User: The target is a bacterial putative toxin-antitoxin system toxin component of the PIN family.

Target sequence: MKVVIDTNVIISAALGSQTCSEVILIAIKNAQIIEPNIVSVELSRFCEKLERKQQSDDKIKKIKNFFAVFLSFCVLKNPKKILNLSTDKPDNLFLSLSLEENAVYVTGDKNALAFAKENKIKATSPVDFMKKNN

Starting antibody Fv: VH: EVQLVESGGGLVQPGGSLRLSCAASGFDFESPVSHWVRQAPGKGLEWVGWIVELFKLTDYADSVKGRFTISADTSKNTAYLQMNSLRAEDTAVYYCARQYWQLRYWGQGTLVTVSS VL: DIQMTQSPSSLSASVGDRVTITCRASQDIVNQLAWYQQKPGKAPKLLIYSADKRPSGVPSRFSGSGSGTDFTLTISSLQPEDFATYYCQQRQNKRGTFGQGTKVEIK

This is the structural model for those sequences.
């Protein structure tokens, strides 16, 4: 099974979401996790945001460790062709990679889920992922 | 300096048990991914299993599943391999390795001999 | 599970020779392949990761190529310290299956 995981699912897991954490654990054990290279940039930007909000250094270190461990299990690759669907559509890189790899896109973004359905891209929410794979 | 040191190898009879340790030093990360890899005399490398300490998640090769258990003590920066119901085919040098993106860090190995 | 088949199982070569070792996966592993060098009595040493990437400290004479199911390790000019056994490892499904190894011997 191949999956592409939305950055927000990874962030939610690192912040303590039980459902998103369980998705990450199942994916690490049972799936090939494929991510576009920008995922590391987005995770770094989130860490910078926490630093600007003066979160504790210990909390930021734990979140950075979570991201580093997750990324060590990922296949980092960009899609060869990016879908030119709309500049306003979320996550064109993630969706394009999901289609190219015949992977399931895991996201809680209802707009992205609807867009994936319209374009016959396999997609699921974290909750529905858990129903299928628990 | 990054170091991994295996210990606990030795001679054990078939059906016996043995616990291996892999002590790590020189790492900045609290919860690395630890692997066990074995090599029977004159044979190739065989992946045994891994633990993701941060998540308490493990996986095992089919050849050892149900008999071997990987655990970790993050306060001691040490991973463990508990081997039960040992068989002659488990005779090997057992390496621990730490995944920091790739399996770059390896211990020196510890020999386990299963013989009557 | 993913099987890894190396070829050849052994070879003889002289210093200065170009050596090529192949590895085939039983299914698509994208670029999730590593190469290791092992000398007798020593732990394996990482040579190549992600099919074609060389970690710092590995000589430039070692190169990797391939994607999908077919992969190659090349030593462009064999040196005396390169006589060893070489293993490929798939990392696609996290279980880290190894090939059976290729022994490179002095001619």
């Amino acid at each position: 099974m191949k999956v592409v995981i939305d950055t927000n699912v990874i962030i939610s897991a690192a912040l303590g979401s039980q459902t998103c954490s369980e998705v990450i654990l199942i994916a690490i054990k049972n799936a090939q996790i494929i991510e576009p290279n920008i995922v590391s940039v987005e995770l770094s930007r989130f860490c910078e945001k926490l630093e600007r909000k003066q979160q504790s250094d210990d909390k930021i270190k734990k979140i950075k460790n979570f991201f580093a461990v997750f990324l060590s299990f990922c296949v980092l690759k960009n899609p060869k062709k990016i879908l030119n669907l709309s500049t306003d559509k979320p996550d064109n890189l993630f969706l394009s990679l999901s289609l190219e790899e015949n992977a399931v896109y895991v996201t809680g973004d209802k707009n992205a889920l609807a867009f994936a359905k319209e374009n016959k891209i396999k997609a699921t929410s974290p909750v529905d992922f858990m129903k299928k794979n628990n | 300096e990054v170091q991994l040191v295996e210990s606990g190898g030795g001679l054990v009879q078939p059906g016996g048990s043995l616990r291996l340790s892999c002590a790590a030093s020189g790492f900045d990360f609290e919860s690395p991914v630890s692997h066990w890899v074995r090599q029977a005399p004159g044979k190739g490398l065989e992946w045994v299993g891994w633990i993701v300490e941060l998540f308490k998640l493990t996986d095992y090769a089919d050849s050892v599943k149900g008999r071997f258990t990987i655990s970790a003590d993050t306060s001691k920066n040490t991973a463990y391999l508990q081997m039960n119901s040992l068989r002659a085919e488990d005779t090997a040098v057992y390496y621990c390795a730490r995944q920091y993106w790739q399996l770059r860090y390896w211990g020196q190995g510890t020999l386990v001999t299963v013989s009557s | 599970d993913i099987q890894m088949t190396q070829s050849p199982s052994s070879l003889s070569a002289s210093v200065g020779d170009r050596v090529t070792i192949t590895c085939r996966a039983s299914q698509d592993i994208v670029n999730q392949l590593a190469w290791y060098q092992q000398k007798p009595g020593k732990a394996p040493k990482l040579l190549i990761y992600s099919a074609d990437k060389r970690p710092s400290g590995v000589p430039s004479r070692f190169s990797g190529s391939g994607s999908g199911t077919d992969f190659t390790l090349t030593i462009s000019s064999l040196q005396p310290e390169d006589f060893a056994t070489y293993y490929c490892q798939q990392r696609q499904n996290k279980r880290g299956t190894f090939g059976q190894g290729t022994k490179v011997e002095i001619k």

Reply: All structures and binding effects discussed here are inferred by computation, not observed.

User: Number each chain sequentially, with H: and L: for the antibody's heavy and light chains and no prefix for the target. What do H:F29L and H:L57V do in the first step?

Reply: They give a poorer predicted binder, so the start remains the baseline. H:Phe29 only grazes Asn65 and Ala68, while H:Leu57 rests against the helix residues Leu25 and Ile28. Valine may be too short to reach them, but the mutant cannot be placed reliably, and neither mutation is tested alone.

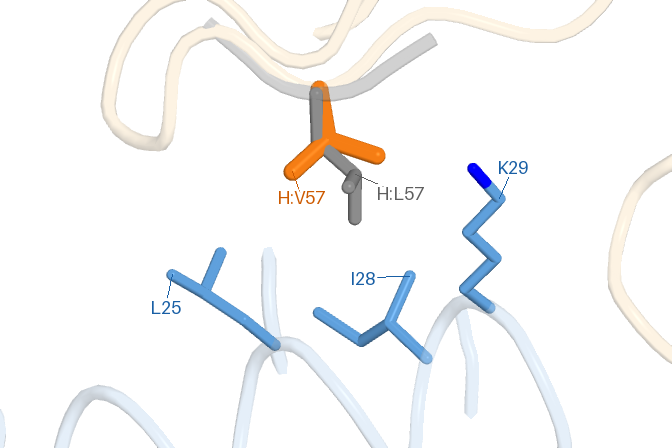
H:L57V, with the old side chain in gray, the new one in orange, and target residues Leu25, Ile28 and Lys29 in blue. The close-ups each come from a single predicted structure, whose polar contacts are dashed; the text goes by what most predictions agree on, which may be fewer bonds.

User: What about L:Q92N?

Reply: It is about level by the score and is not kept. The shorter amide still lies against the target's Gln32 and hydrogen-bonds to it, so either length seems to serve. Elsewhere, H:Leu57 loses touch with Leu25.

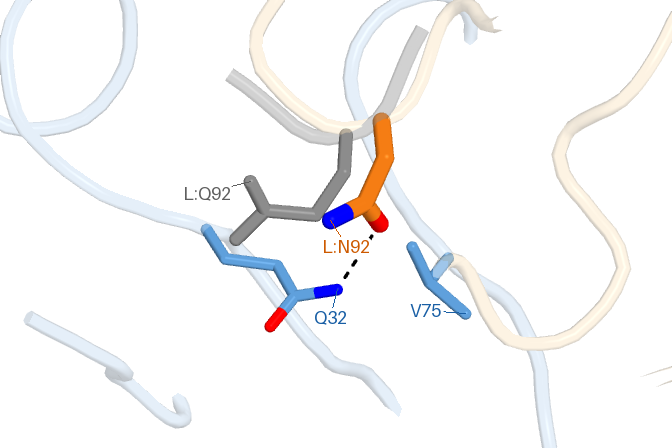
L:Q92N beside target residues Gln32 and Val75.

User: How do H:V52L and H:F55N fare together?

Reply: That design is far less likely to bind, by the model, and is dropped. In the baseline, H:Val52 meets Phe73, and H:Phe55 covers Leu25, Ile28, Phe66 and Val69. A small polar asparagine probably suits this hydrophobic patch badly, and leucine might crowd Phe73, but there is no dependable mutant structure to check either idea.

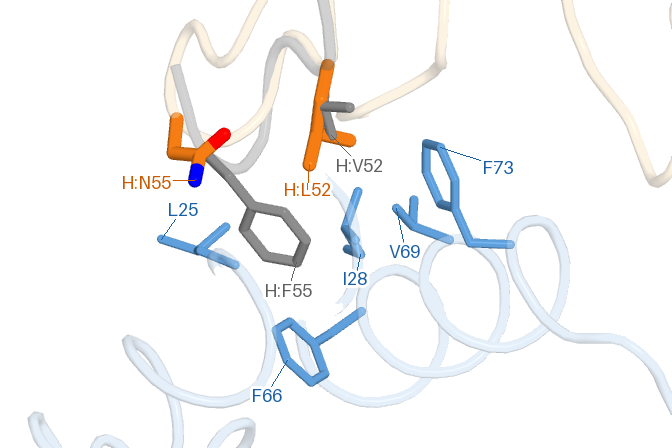
H:V52L and H:F55N with target residues Leu25, Ile28, Phe66, Val69 and Phe73.

User: And H:L54S with H:L57F?

Reply: The pair is far inferior by the score, and the baseline stands. H:Leu54 normally sits against Phe66 and Val69, and H:Leu57 against Leu25 and Ile28. Serine gives up nonpolar surface while phenylalanine adds rigid bulk. Either could hurt, and the model settles on no convincing arrangement for the mutant.

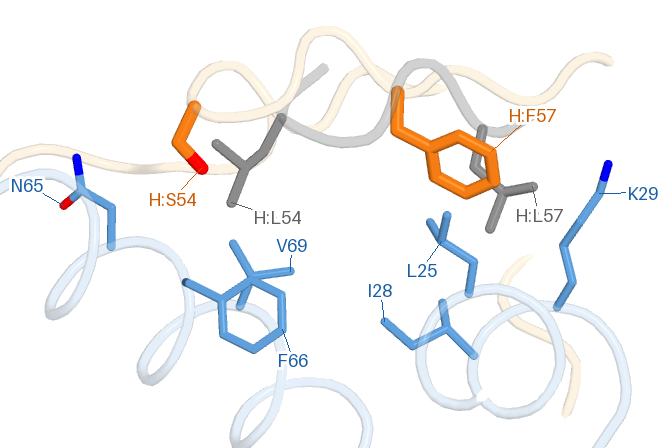
H:L54S and H:L57F with target residues Leu25, Ile28, Lys29, Asn65, Phe66 and Val69.

User: What does H:L57Q do alone?

Reply: It makes a far poorer predicted binder and is discarded. Here the loss belongs to a single mutation. The new contacts are uncertain, but a polar amide is plausibly a poor replacement for leucine beside Leu25 and Ile28, whose side chains offer it no hydrogen bonds.

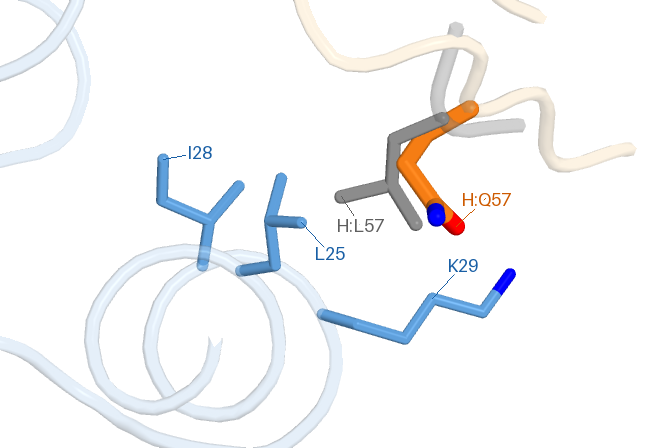
H:L57Q near target residues Leu25, Ile28 and Lys29.

User: What happens with H:W101L?

Reply: It is far superior by the score and becomes the baseline. In CDR-H3, tryptophan leans on Leu71. Leucine keeps that contact, adds Ala68 and makes a backbone hydrogen bond to Ser72. The smaller side chain probably lets the loop settle closer to the helix. The gain comes even though H:Leu57 leaves Leu25 and Ile28, and L:Gln92 loses its packing against the target's Gln32.

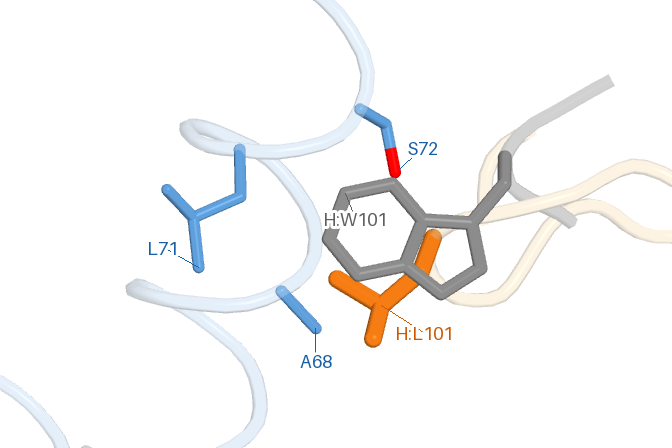
H:W101L with target residues Ala68, Leu71 and Ser72.

User: The next step pairs H:E30N with H:P32H. How does it compare?

Reply: This design is more likely to bind, by the model, and both mutations carry forward. H:Glu30 lies against Lys61, and H:Pro32 has no lasting contact. Their replacements make only light contact, H:Asn30 with Asn65 and Val69, and H:His32 with Val69. Nearby, however, H:Asp28 gains a salt bridge to Lys61 and a hydrogen bond to Asn65, while H:Ser31 settles against Asn65. The pair may work by reshaping CDR-H1 so that these neighbors engage.

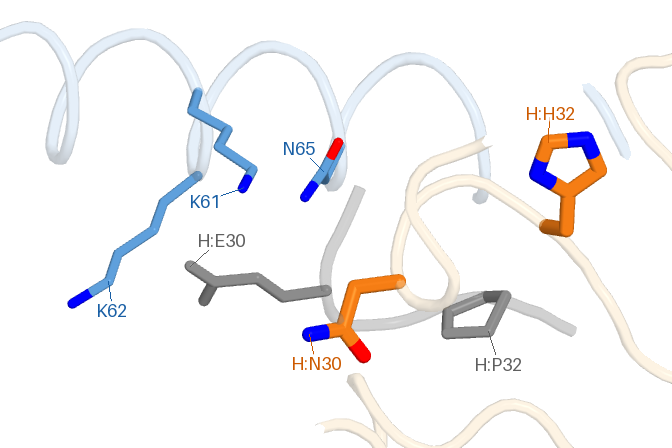
H:E30N and H:P32H with target residues Lys61, Lys62 and Asn65.

User: What about L:Q32G with L:Q92A?

Reply: They yield a better predicted binder, which becomes the baseline. L:Gly32 only brushes Val75, where glutamine fits snugly. L:Ala92 still touches the target's Gln32 but gives up the hydrogen bond. L:Asp28 recovers the starting design's salt bridge to Lys2 and adds a backbone hydrogen bond to Gln32, though it nears the like-charged Glu101. Meanwhile, L:Lys94 loses hydrogen bonds to the backbones of Ile28 and Ala31, and H:Leu57 sheds an Ile28 contact present in the preceding baseline. Trimming the glutamines may let the light chain reseat, but their separate effects are unknown.

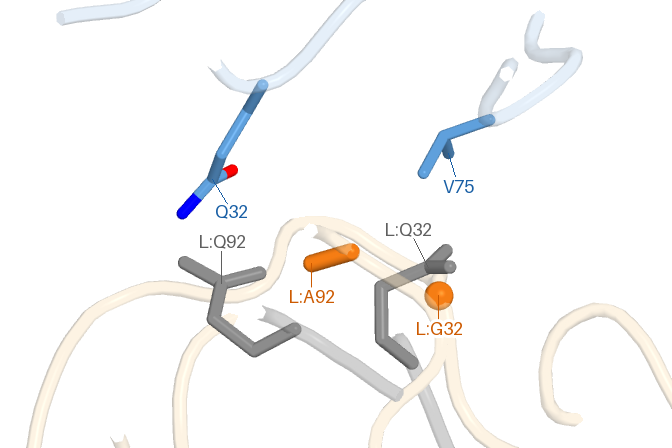
L:Q32G and L:Q92A with target residues Gln32 and Val75.

User: How do H:D28Q and H:S31V turn out?

Reply: They are inferior by the score and are not kept. H:Val31 touches Asn65 as serine does, but neutral H:Gln28 holds neither the salt bridge to Lys61 nor the hydrogen bond to Asn65. L:Val30 also parts from Lys77. Losing the carboxylate is a plausible cause, although valine may contribute.

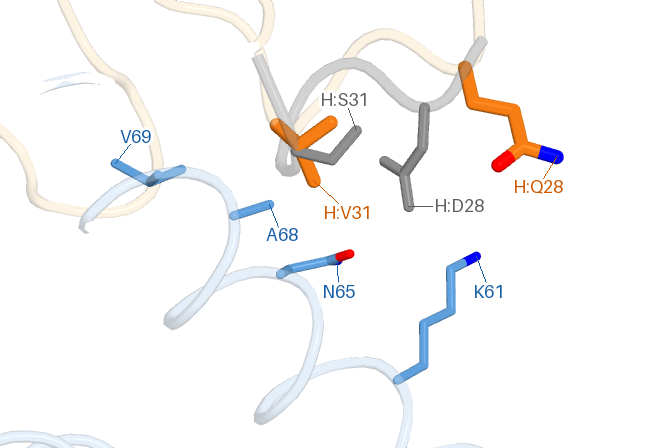
H:D28Q and H:S31V with target residues Lys61, Asn65, Ala68 and Val69.

User: And H:Y100F with H:L101F?

Reply: The design is about as likely to bind, by the model, so the baseline stays. H:Phe100 meets Ala68 just as tyrosine does, suggesting that the hydroxyl matters little. H:Phe101 retains the Leu71 contact and the backbone hydrogen bond to Ser72, and also reaches Ala68 without evident benefit.

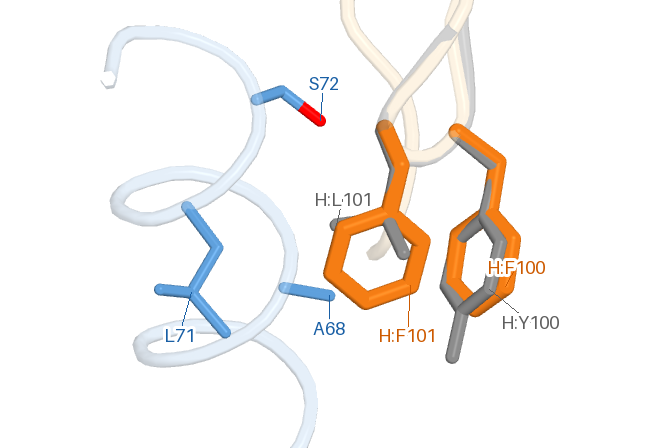
H:Y100F and H:L101F with target residues Ala68, Leu71 and Ser72.

User: What comes of H:D28R with H:L57M?

Reply: The result is a poorer predicted binder, and it is set aside. Methionine extends leucine's Lys29 contact to Leu25 and Ile28, and H:Leu54 picks up Val69. Arginine, however, loses aspartate's links to Lys61 and Asn65 and finds no stable partner. Reversing the charge near a lysine may outweigh the added packing, though this step does not separate the two.

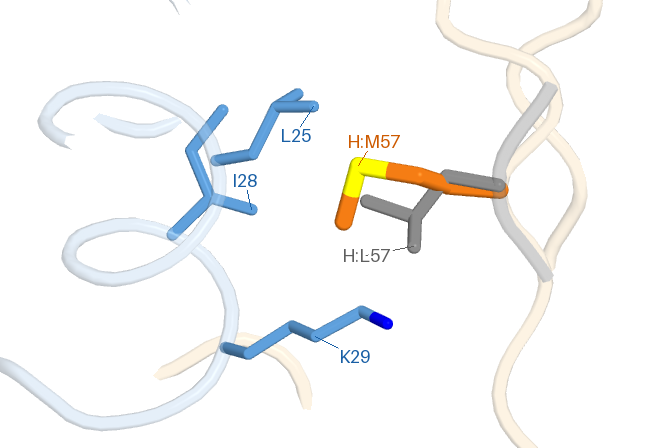
H:L57M with target residues Leu25, Ile28 and Lys29.

User: What does L:K94F do?

Reply: It is roughly tied by the score and is not adopted. This CDR-L3 position keeps Phe73 and trades Lys29 for Ser72. In addition, H:Trp50 reaches Ile28, H:Leu57 reaches Leu25, and H:Thr58 makes a backbone hydrogen bond to Lys29. The contacts do not explain why these additions bring no gain.

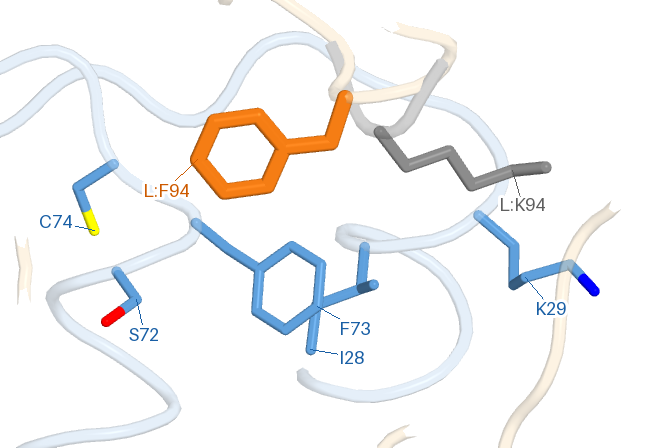
L:K94F with target residues Ile28, Lys29, Ser72, Phe73 and Cys74.

User: How about H:L101T with L:N93Y?

Reply: They make a comparable predicted binder, leaving the baseline unchanged. Threonine preserves the backbone hydrogen bond to Ser72 but loses Leu71. Where L:Asn93 only skims Ala31, tyrosine lies against the target's Ala31 and Gln32 and hydrogen-bonds to the latter. A loss and a gain may cancel, or both may be minor.

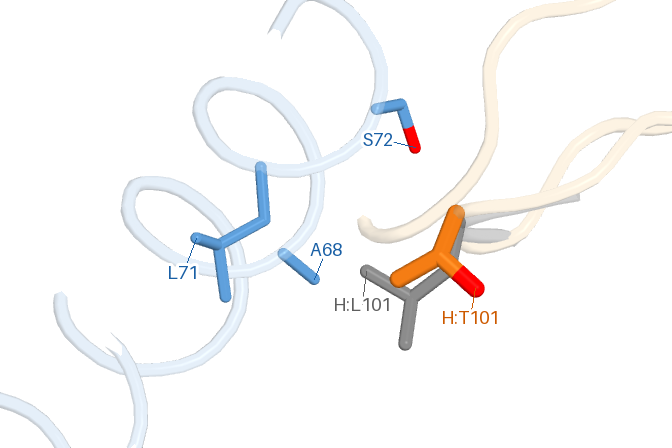
H:L101T with target residues Ala68, Leu71 and Ser72.

User: And H:S31Y with H:L101F?

Reply: This combination is less likely to bind, by the model, and is dropped. H:Phe101 again adds Ala68 while holding Leu71 and Ser72. H:Tyr31 keeps serine's contact with Asn65, but H:Asp28 loses its hydrogen bond there, and L:Lys94 leaves Lys29. Since H:L101F is tolerated in another pairing, suspicion falls on the bulky tyrosine, without proof.

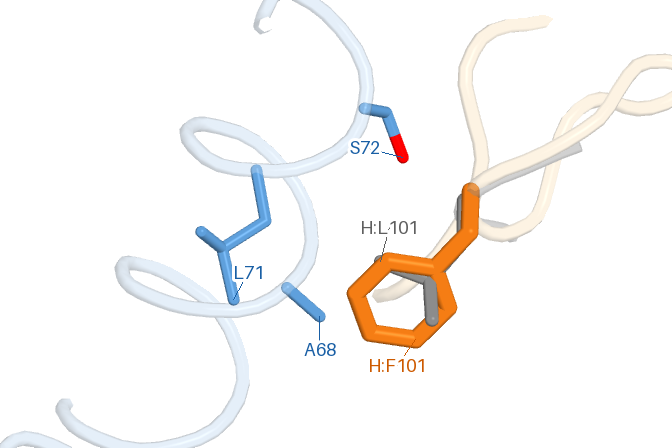
H:L101F with target residues Ala68, Leu71 and Ser72.

User: What is the effect of H:F55L with H:Y100R?

Reply: The pair is about even by the score and is not carried forward. H:Leu55 loses Ile28 but still covers Leu25, Phe66 and Val69, suggesting that a smaller hydrophobic residue can serve. H:Arg100 meets Ala68 as tyrosine does, perhaps through the nonpolar stem of its side chain.

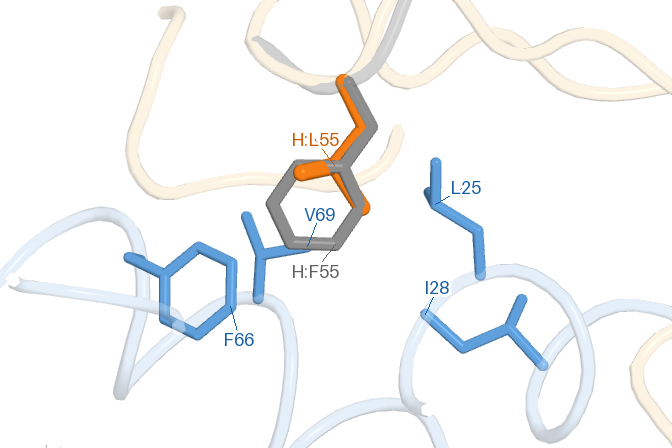
H:F55L with target residues Leu25, Ile28, Phe66 and Val69.

User: Which design is best overall?

Reply: It carries H:E30N, H:P32H, H:W101L, L:Q32G and L:Q92A. It is a far better predicted binder than the start, and its interface is modelled with confidence.

Final sequence: VH: EVQLVESGGGLVQPGGSLRLSCAASGFDFNSHVSHWVRQAPGKGLEWVGWIVELFKLTDYADSVKGRFTISADTSKNTAYLQMNSLRAEDTAVYYCARQYLQLRYWGQGTLVTVSS VL: DIQMTQSPSSLSASVGDRVTITCRASQDIVNGLAWYQQKPGKAPKLLIYSADKRPSGVPSRFSGSGSGTDFTLTISSLQPEDFATYYCQQRANKRGTFGQGTKVEIK

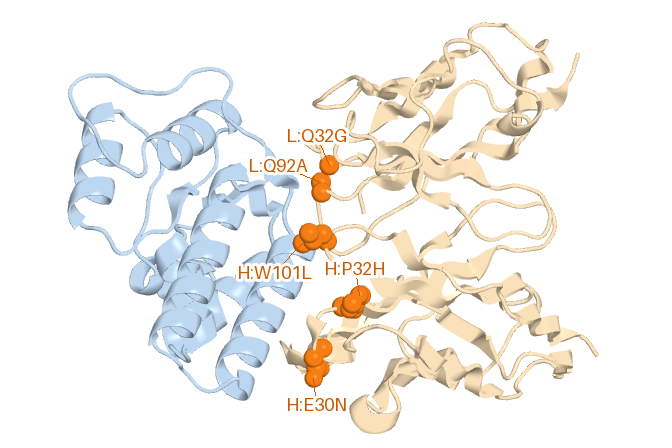
The final complex, with the target in pale blue, the binder in pale orange and the side chains that differ from the start as orange spheres.

User: What does this target want from a binder?

Reply: The predictions favor hydrophobic cover for its helices. H:Phe55 spans Leu25, Ile28, Phe66 and Val69, with leucine apparently a workable substitute, while H:Val33, H:Trp50 and H:Val52 gather around Phe73. At H:101, they strongly prefer leucine to tryptophan, and tolerate phenylalanine or threonine in some pairings. All three smaller residues make the backbone hydrogen bond to Ser72, which H:Gln99 also engages.

Around that core, they favor acidic residues facing lysines, H:Asp28 at Lys61 and L:Asp28 at Lys2. The H:Asn30 and H:His32 pair helps, as do small residues at L:32 and L:92 together. H:100 and L:94 appear more permissive.

The clearest thing to avoid is polar glutamine at H:57. Paired mutations also argue, less directly, against polar residues at H:54 and H:55, removing the negative charge at H:28, and enlarging H:Ser31.